Nanobody variants against a Eubacteriales transcriptional regulator

Our starting design is a 123-residue nanobody that sits against the helices and loops of a predicted transcriptional regulator from Eubacteriales. The complexes are modeled rather than measured, so every binding outcome drawn from them is a prediction.

Target sequence: MLYTERIKALRSDHDLNQTQVARAIHVAQTTYSDYEKGKVRIPVECLIQLAKFYDVDMNYITGVSDTLQPFPHA

Starting design: QWQLVESGGGLVQAGGSLRLSCTASGFTFSTSYMGWYRQTAGNEREWVAFINSFDITFYADSVKGRFTISRDNAKNTVYLQMNSLKPEDTAVYYCAAVTMRYGTRYSYRDKYWGQGTPVTVSS

Predicted starting complex, target first:
């Protein structure tokens, strides 16, 4: 599935609203909403921040892998 | 079986401080995401603070600068230090854990909730 569904599912699983996640990655809530909807392509820097926030690797957050793996830590 | 037990709630005067604790058992604490949420009557639970497995912390704007989340993996305990308390901080505070099942397909997690600890801040 696309990263848009992946990031929405991660947010829902943490019981966070879009405003809270947008603050965590330093974007406006409306910008974050557009990322989840696929209206605006997400910058790679924002995906990295989300991957760190949720502690998942880039293969998982981009939707390339469905296997949950942690973000590399060292 | 898993368990989350909150403690440290109570009655405190405005401007005061409380330290909440949440002790976990029955799941892997060191790789869990720990958070504090709060709820007032008639409202949905609000996120307050979050600490991931790498000790990166995040706070709601309403508590930033006043509340500090921390964890002690040796004691399986997450803490919420609440300073400069205001009457609007009055709520039942819930500890939550999200356990990521790494190496599995697609798992969104097991989510665990504590029973809650009431905090009252009097003016």
């Amino acid at each position: 599935m696309l990263y848009t569904e992946r990031i929405k599912a991660l947010r829902s699983d943490h019981d966070l609203n879009q405003t809270q996640v947008a603050r965590a990655i330093h974007v406006a809530q409306t910008t974050y909403s557009d990322y989840e909807k696929g209206k605006v392509r997400i910058p790679v820097e924002c995906l990295i921040q989300l991957a760190k926030f949720y502690d998942v690797d880039m293969n998982y957050i981009t939707g390339v892998s469905d296997t949950l793996q942690p973000f590399p830590h060292a | 079986q898993w368990q989350l037990v909150e403690s440290g709630g109570g009655l405190v005067q405005a401007g005061g401080s409380l330290r909440l604790s949440c002790t976990a058992s029955g799941f892997t604490f060191s790789t869990s995401y720990m958070g504090w949420y709060r709820q007032t009557a008639g409202n949905e639970r609000e996120w307050v603070a979050f600490i991931n497995s790498f000790d990166i912390t995040f706070y709601a704007d309403s508590v930033k600068g006043r509340f500090t989340i921390s964890r002690d993996n040796a004691k399986n305990t997450v803490y919420l230090q609440m300073n400069s308390l205001k009457p609007e901080d009055t709520a039942v505070y819930y500890c939550a854990a999200v356990t990521m099942r790494y190496g599995t397909r697609y798992s969104y997690r097991d989510k665990y909730w504590g029973q809650g600890t009431p905090v009252t801040v009097s003016s």

In the binder's CDR1 loop, Tyr33 lies against target Tyr54 and Asp55. CDR2 covers target Ala24, Phe53 and His73, while framework Asp61 forms a salt bridge with target Arg23. CDR3 pairs backbone to backbone with target Asp66 and Leu68 and also reaches target Asp13, His14 and Asp15. Each variant is made from, and compared with, the best design so far, which we call the baseline.

Q: How does binding fare with V98H, T104S and Y108G, all in CDR3?

A: Predicted binding is about unchanged, so the baseline stays. Binder His98 only grazes target His14, where valine rests against it, and binder Ser104 keeps the backbone hydrogen bond to target Leu68. Binder Tyr108 has no steady contact to lose, which may explain why glycine is tolerated.

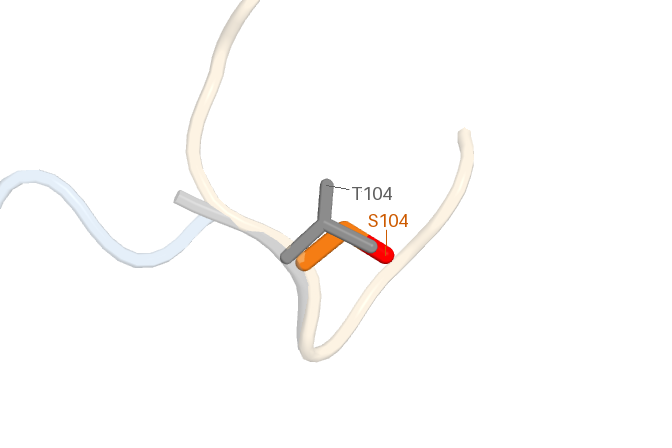
T104S is shown with the old side chain gray and the new one orange; target residues, blue in close-ups, are too distant to appear here. Dashes in these pictures mark polar contacts in a single prediction; the text goes by what most predictions agree on, which may be fewer bonds.

Q: Do Y33L in CDR1 and N52S in CDR2 undermine what the baseline does well?

A: No, they build on it with a large predicted gain, and this becomes the baseline. The old residues hydrogen-bond to the target backbone at Lys52, Tyr54 and Asp55. Their smaller replacements both settle against target Phe53, and binder Ile56 now meets target Ala24, Lys52 and Phe53. A snug fit around that ring seems worth more than the lost bonds, though neither mutation can be credited alone.

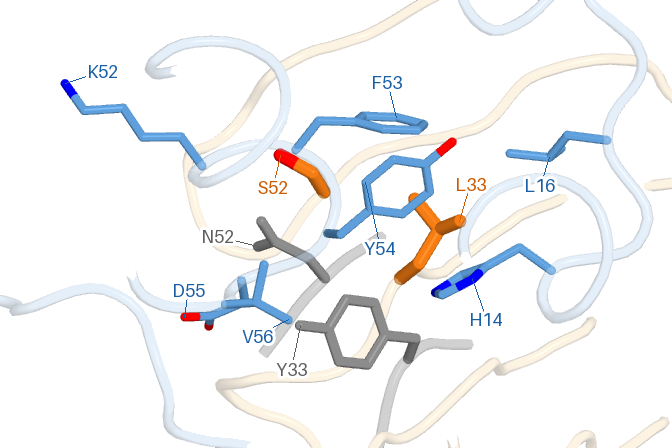
Y33L and N52S are shown with target Lys52, Phe53, Tyr54 and Asp55.

Q: Might F50Y and F58Y in CDR2, with Y106L in CDR3, make the design bind more poorly?

A: Yes, poorer binding is expected, and we keep the baseline. Both new tyrosines retain the contacts of the phenylalanines they replace. Binder Leu106, however, loses the tyrosine's hold on target Met1 and Asp66, along with backbone hydrogen bonds to target Tyr60 and Asp66. That is the likeliest cause, although it is not isolated.

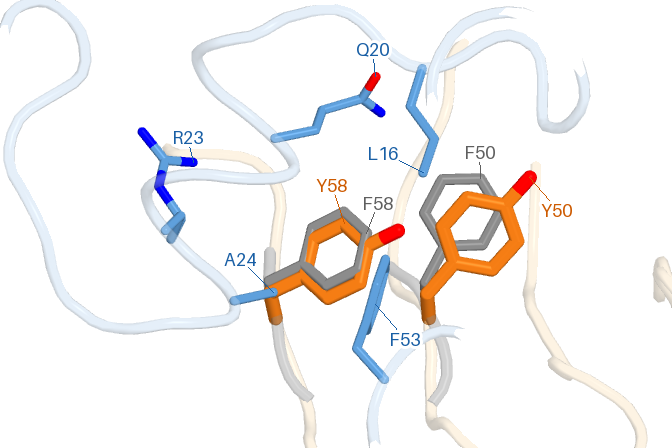
F50Y and F58Y are shown with target Leu16, Gln20, Ala24 and Phe53.

Q: Does combining S52R in CDR2 with Y102W in CDR3 reduce binding?

A: Yes, predicted binding falls sharply, and neither mutation is kept. Binder Arg52 gains a salt bridge to target Asp55 but leaves target Phe53, and binder Trp102 loses the tyrosine's bond to the target Asp55 backbone. The pose shifts, and binder Leu33 also comes off target Phe53. The new polar contacts apparently cannot pay for the disturbed fit.

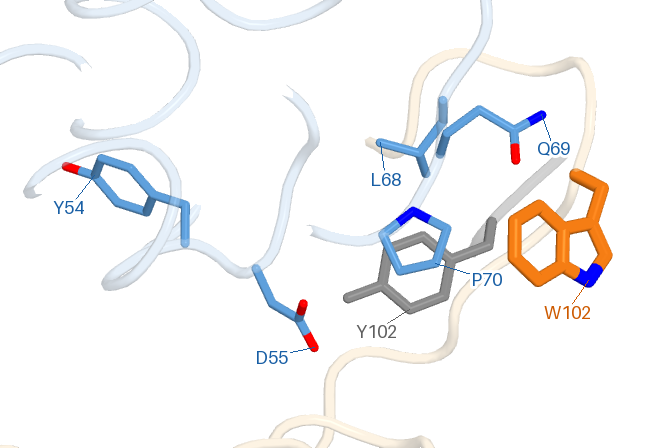
Y102W is shown with target Asp55, Leu68, Gln69 and Pro70.

Q: What is the outcome of F54Y with I56A, both in CDR2?

A: Modeled binding is greatly impaired, so the baseline stands. Binder Ala56 makes no steady contact, whereas isoleucine spans target Ala24, Lys52 and Phe53. Binder Tyr54 bonds to the target Lys52 backbone but loses target Phe71. Reduced hydrophobic cover is a plausible cause.

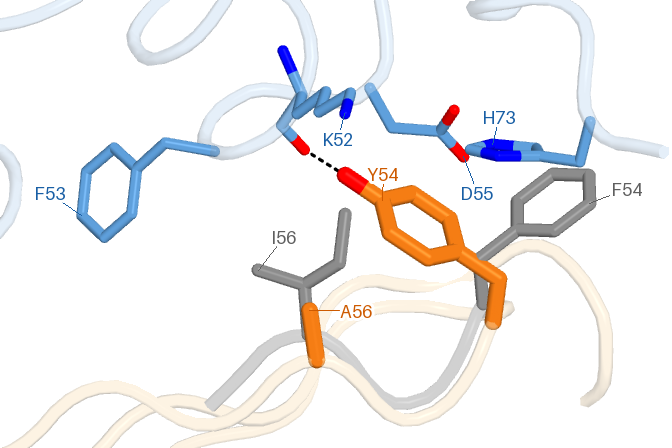
F54Y and I56A are shown with target Lys52, Phe53, Asp55 and His73, with the old binder laid onto the new pose.

Q: Do T31I, F54L and T104P, one in each CDR, undermine the baseline?

A: Yes, severely in the prediction, and we drop them. Binder position 31 is peripheral with either residue. Binder Leu54 loses the phenylalanine's contacts with target Lys52 and Asp55. Binder Pro104, which has no amide hydrogen, trades the backbone pairing with target Leu68 for a bond to target Thr67. Either loss could matter.

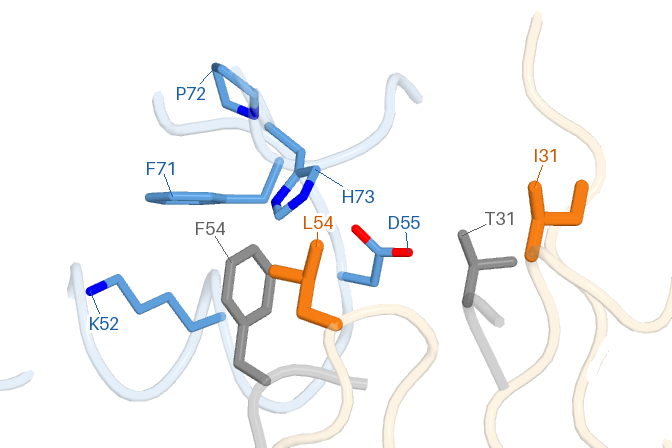
F54L and T31I are shown with target Lys52, Asp55, Phe71 and His73.

Q: Might F54L alone be expected to weaken binding?

A: Yes, much poorer binding is expected, and it is not kept. Binder Phe54 touches target Lys52, Asp55, Phe71 and His73, of which leucine retains only His73. Binder Leu33 and Ser52 also lose target Phe53. The broad, flat ring appears to help seat the surrounding interface.

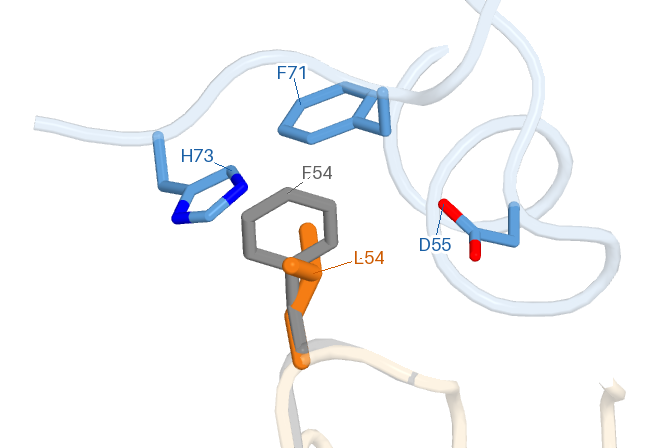
F54L is shown with target Asp55, Phe71 and His73, with the old binder laid onto the new pose.

Q: Does S52L in CDR2 reduce binding?

A: Yes, computed binding drops steeply, so serine stays. Leucine still touches target Phe53, but binder Leu33 loses that ring, binder Phe54 loses target Phe71, and binder Ile56 loses target Lys52. The extra bulk probably keeps these neighbors from settling.

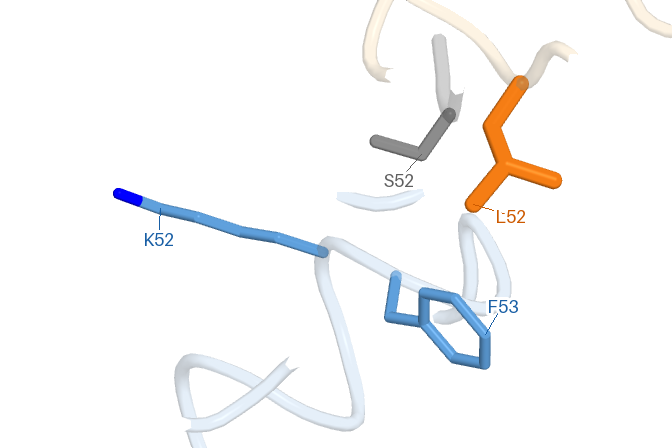
S52L is shown with target Lys52 and Phe53.

Q: How would you characterize the outcome of F54Y by itself?

A: Predicted binding is impaired, and phenylalanine stays. Binder Tyr54 keeps target Lys52, Phe71 and His73 and bonds to the target Pro72 backbone, but gives up target Asp55. Even an added hydroxyl seems to fit less well. The penalty is milder than with I56A alongside, suggesting that binder Ile56 matters too.

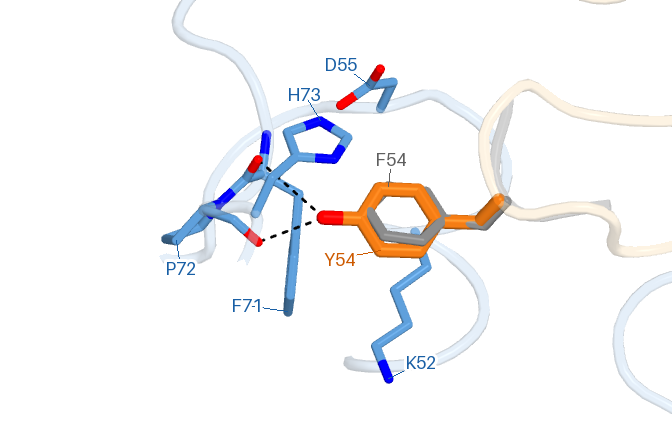
F54Y is shown with target Lys52, Asp55, Phe71, Pro72 and His73.

Q: Do the CDR2 mutations S53N and F54W undermine the existing fit?

A: Yes, the predicted loss is large, and both are set aside. Binder Asn53 preserves the hydrogen bond to target Asp55, while binder Trp54 loses contact with that residue. Binder Ile56 leaves target Ala24, and binder Tyr59 loses its backbone bond to target Arg23. The larger pair may displace the loop.

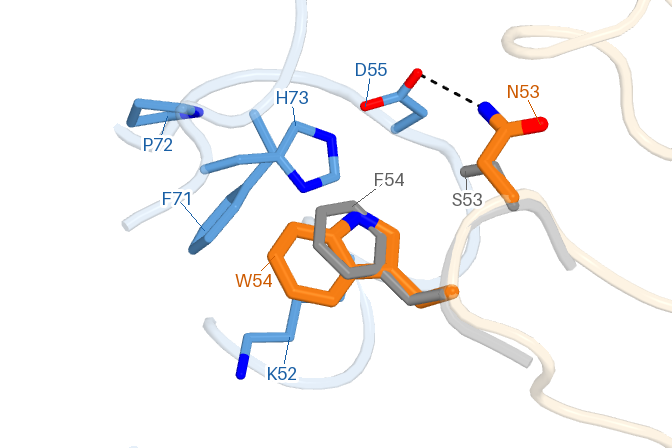
S53N and F54W are shown with target Lys52, Asp55, Phe71 and His73.

Q: Might the CDR3 variant R105P bind more poorly?

A: No, binding is expected to be similar, and the baseline is unchanged. Proline gives up the salt bridge to target Asp66, and neighboring binder Tyr106 and Ser107 lose some contacts. The contacts do not explain why this costs so little.

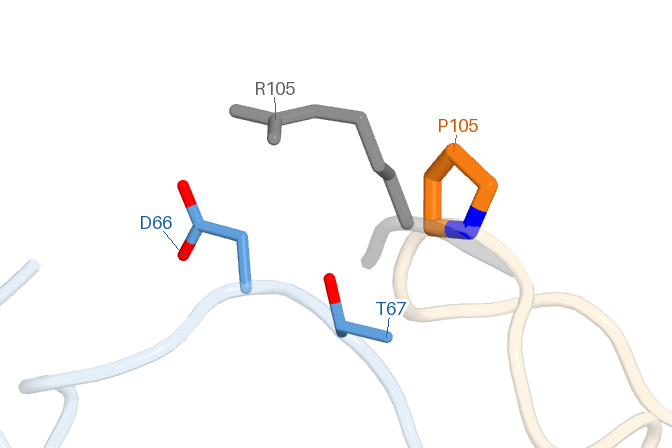
R105P is shown with target Asp66 and Thr67.

Q: Do S52K and Y59R in CDR2, with Y102P in CDR3, reduce binding?

A: Yes, predicted binding is far weaker, and none is kept. In the baseline, these positions meet target Phe53, Arg23 and the Leu68 to Pro70 stretch, respectively. The variant cannot be placed reliably, so its contacts are unknown. Crowding at binder position 52 would fit the earlier results, but remains a guess.

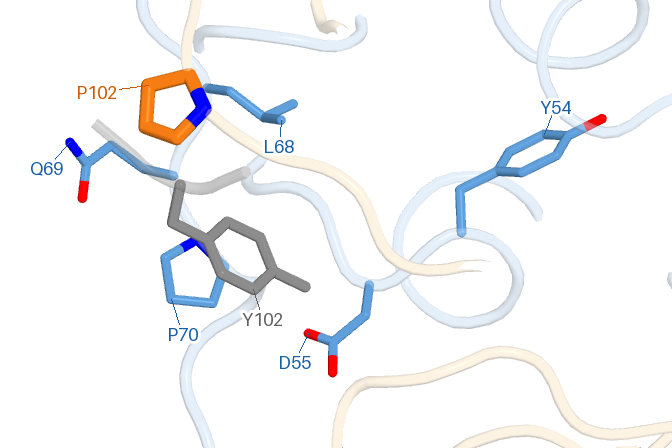
Y102P is shown with target Asp55, Leu68, Gln69 and Pro70, with the variant laid onto the earlier design's pose.

Q: What happens to binding with F58V in CDR2?

A: Predicted binding improves greatly, and this becomes the baseline. Binder Phe58 lies against target Gln20, Ala24 and Phe53, whereas valine sits against target Arg23 and Ala24. A compact, branched side chain may suit this helix surface better, although the contacts alone do not explain so large a gain.

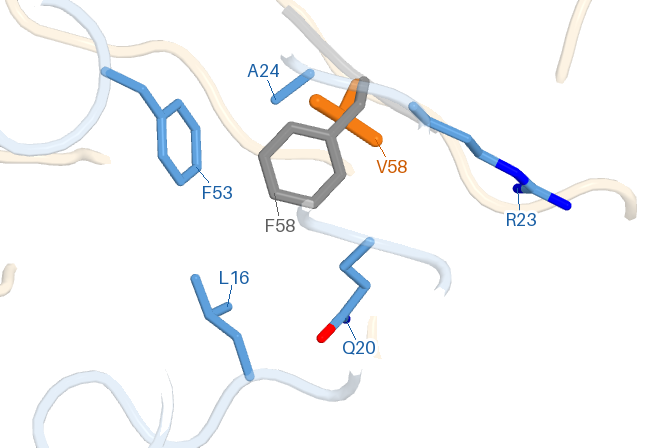
F58V is shown with target Gln20, Arg23, Ala24 and Phe53.

Q: Do V98Y, M100L and R109V undermine what CDR3 already does well?

A: No, they are predicted to build on it, and all three join the baseline. Binder Tyr98 keeps contact with target His14, and binder Leu100 with target His14 and Leu68. Binder Val109 gives up arginine's bond to the target Asp13 backbone and its salt bridge to target Asp15, resting against target Asp13 and His14. Closer enclosure of that histidine may help, but the credit belongs to the set.

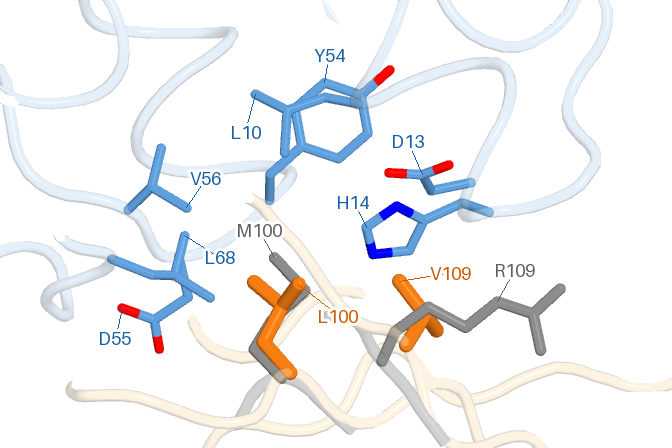
M100L and R109V are shown with target Asp13, His14 and Leu68.

Q: Does S52F in CDR2 reduce binding?

A: Yes, modeled binding falls heavily, and serine remains. Binder Phe52 touches target Phe53, but binder Leu33 moves from that ring to target Leu16, and binder Phe54 loses target Asp55. As with S52L, bulk seems to disrupt the neighbors.

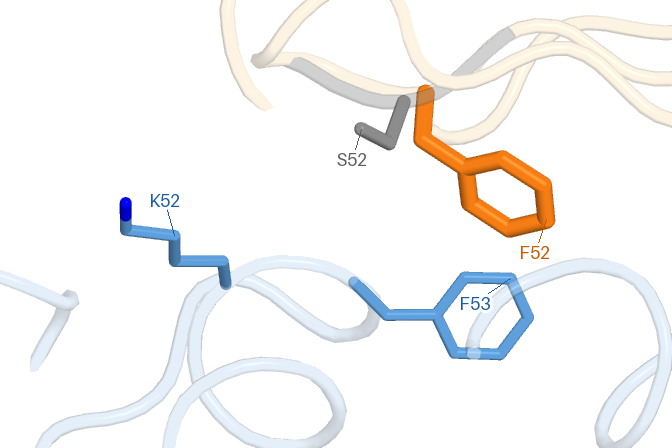
S52F is shown with target Lys52 and Phe53.

Q: How does binding fare with S52L and F54Q in CDR2, plus Y102H in CDR3?

A: Predicted binding is greatly impaired, and the baseline holds. Binder His102 keeps the bond to the target Asp55 backbone, and binder Leu52 still meets target Phe53, but binder Gln54 has no steady partner. Losing the ring while crowding binder position 52 probably accounts for the result.

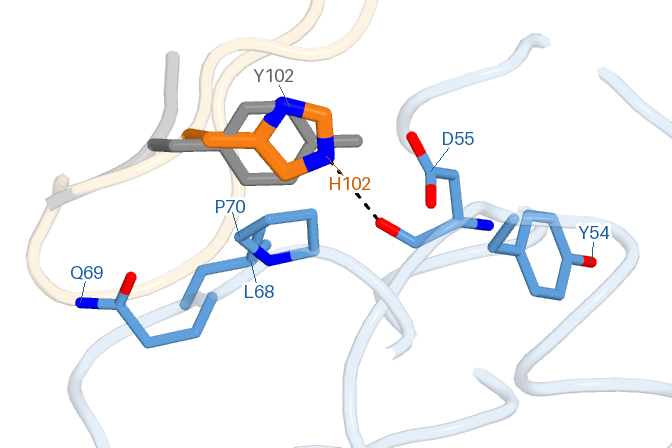
Y102H is shown with target Asp55, Leu68, Gln69 and Pro70.

The best design overall carries Y33L, N52S, F58V, V98Y, M100L and R109V. It is predicted to bind far better than the start, and its interface is modeled with confidence.

Final design: QWQLVESGGGLVQAGGSLRLSCTASGFTFSTSLMGWYRQTAGNEREWVAFISSFDITVYADSVKGRFTISRDNAKNTVYLQMNSLKPEDTAVYYCAAYTLRYGTRYSYVDKYWGQGTPVTVSS

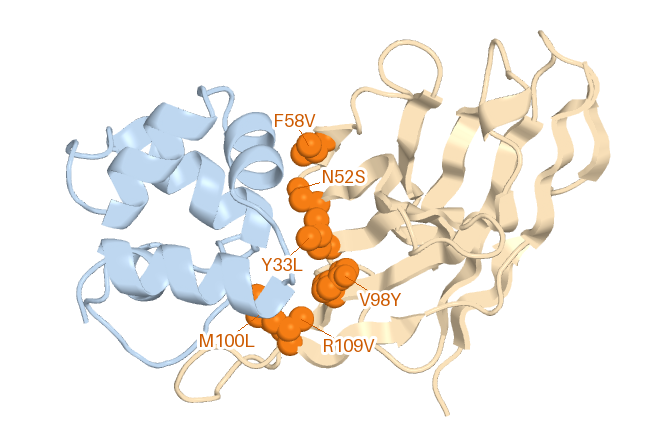
The final complex is shown with the target pale blue, the binder pale orange, and side chains that differ from the start as orange spheres.

So what does this target want? The predictions favor a close, largely hydrophobic fit around target Phe53, made by binder Leu33, a small Ser52 and Ile56. They favor phenylalanine at binder position 54, against target Lys52, Asp55, Phe71 and His73, and a compact valine at binder position 58, against target Arg23 and Ala24. In CDR3, they favor binder Tyr98, Leu100 and Val109 together around target His14, with the backbone pairing to target Asp66 and Leu68 preserved. The salt bridge from binder Arg105 appears dispensable.

The predictions argue against bulk at binder position 52, against replacing binder Phe54 even with tyrosine, and, less certainly, against trimming binder Ile56 or Tyr106. In these models, a new hydrogen bond or salt bridge does not rescue a variant that disturbs the fit around target Phe53.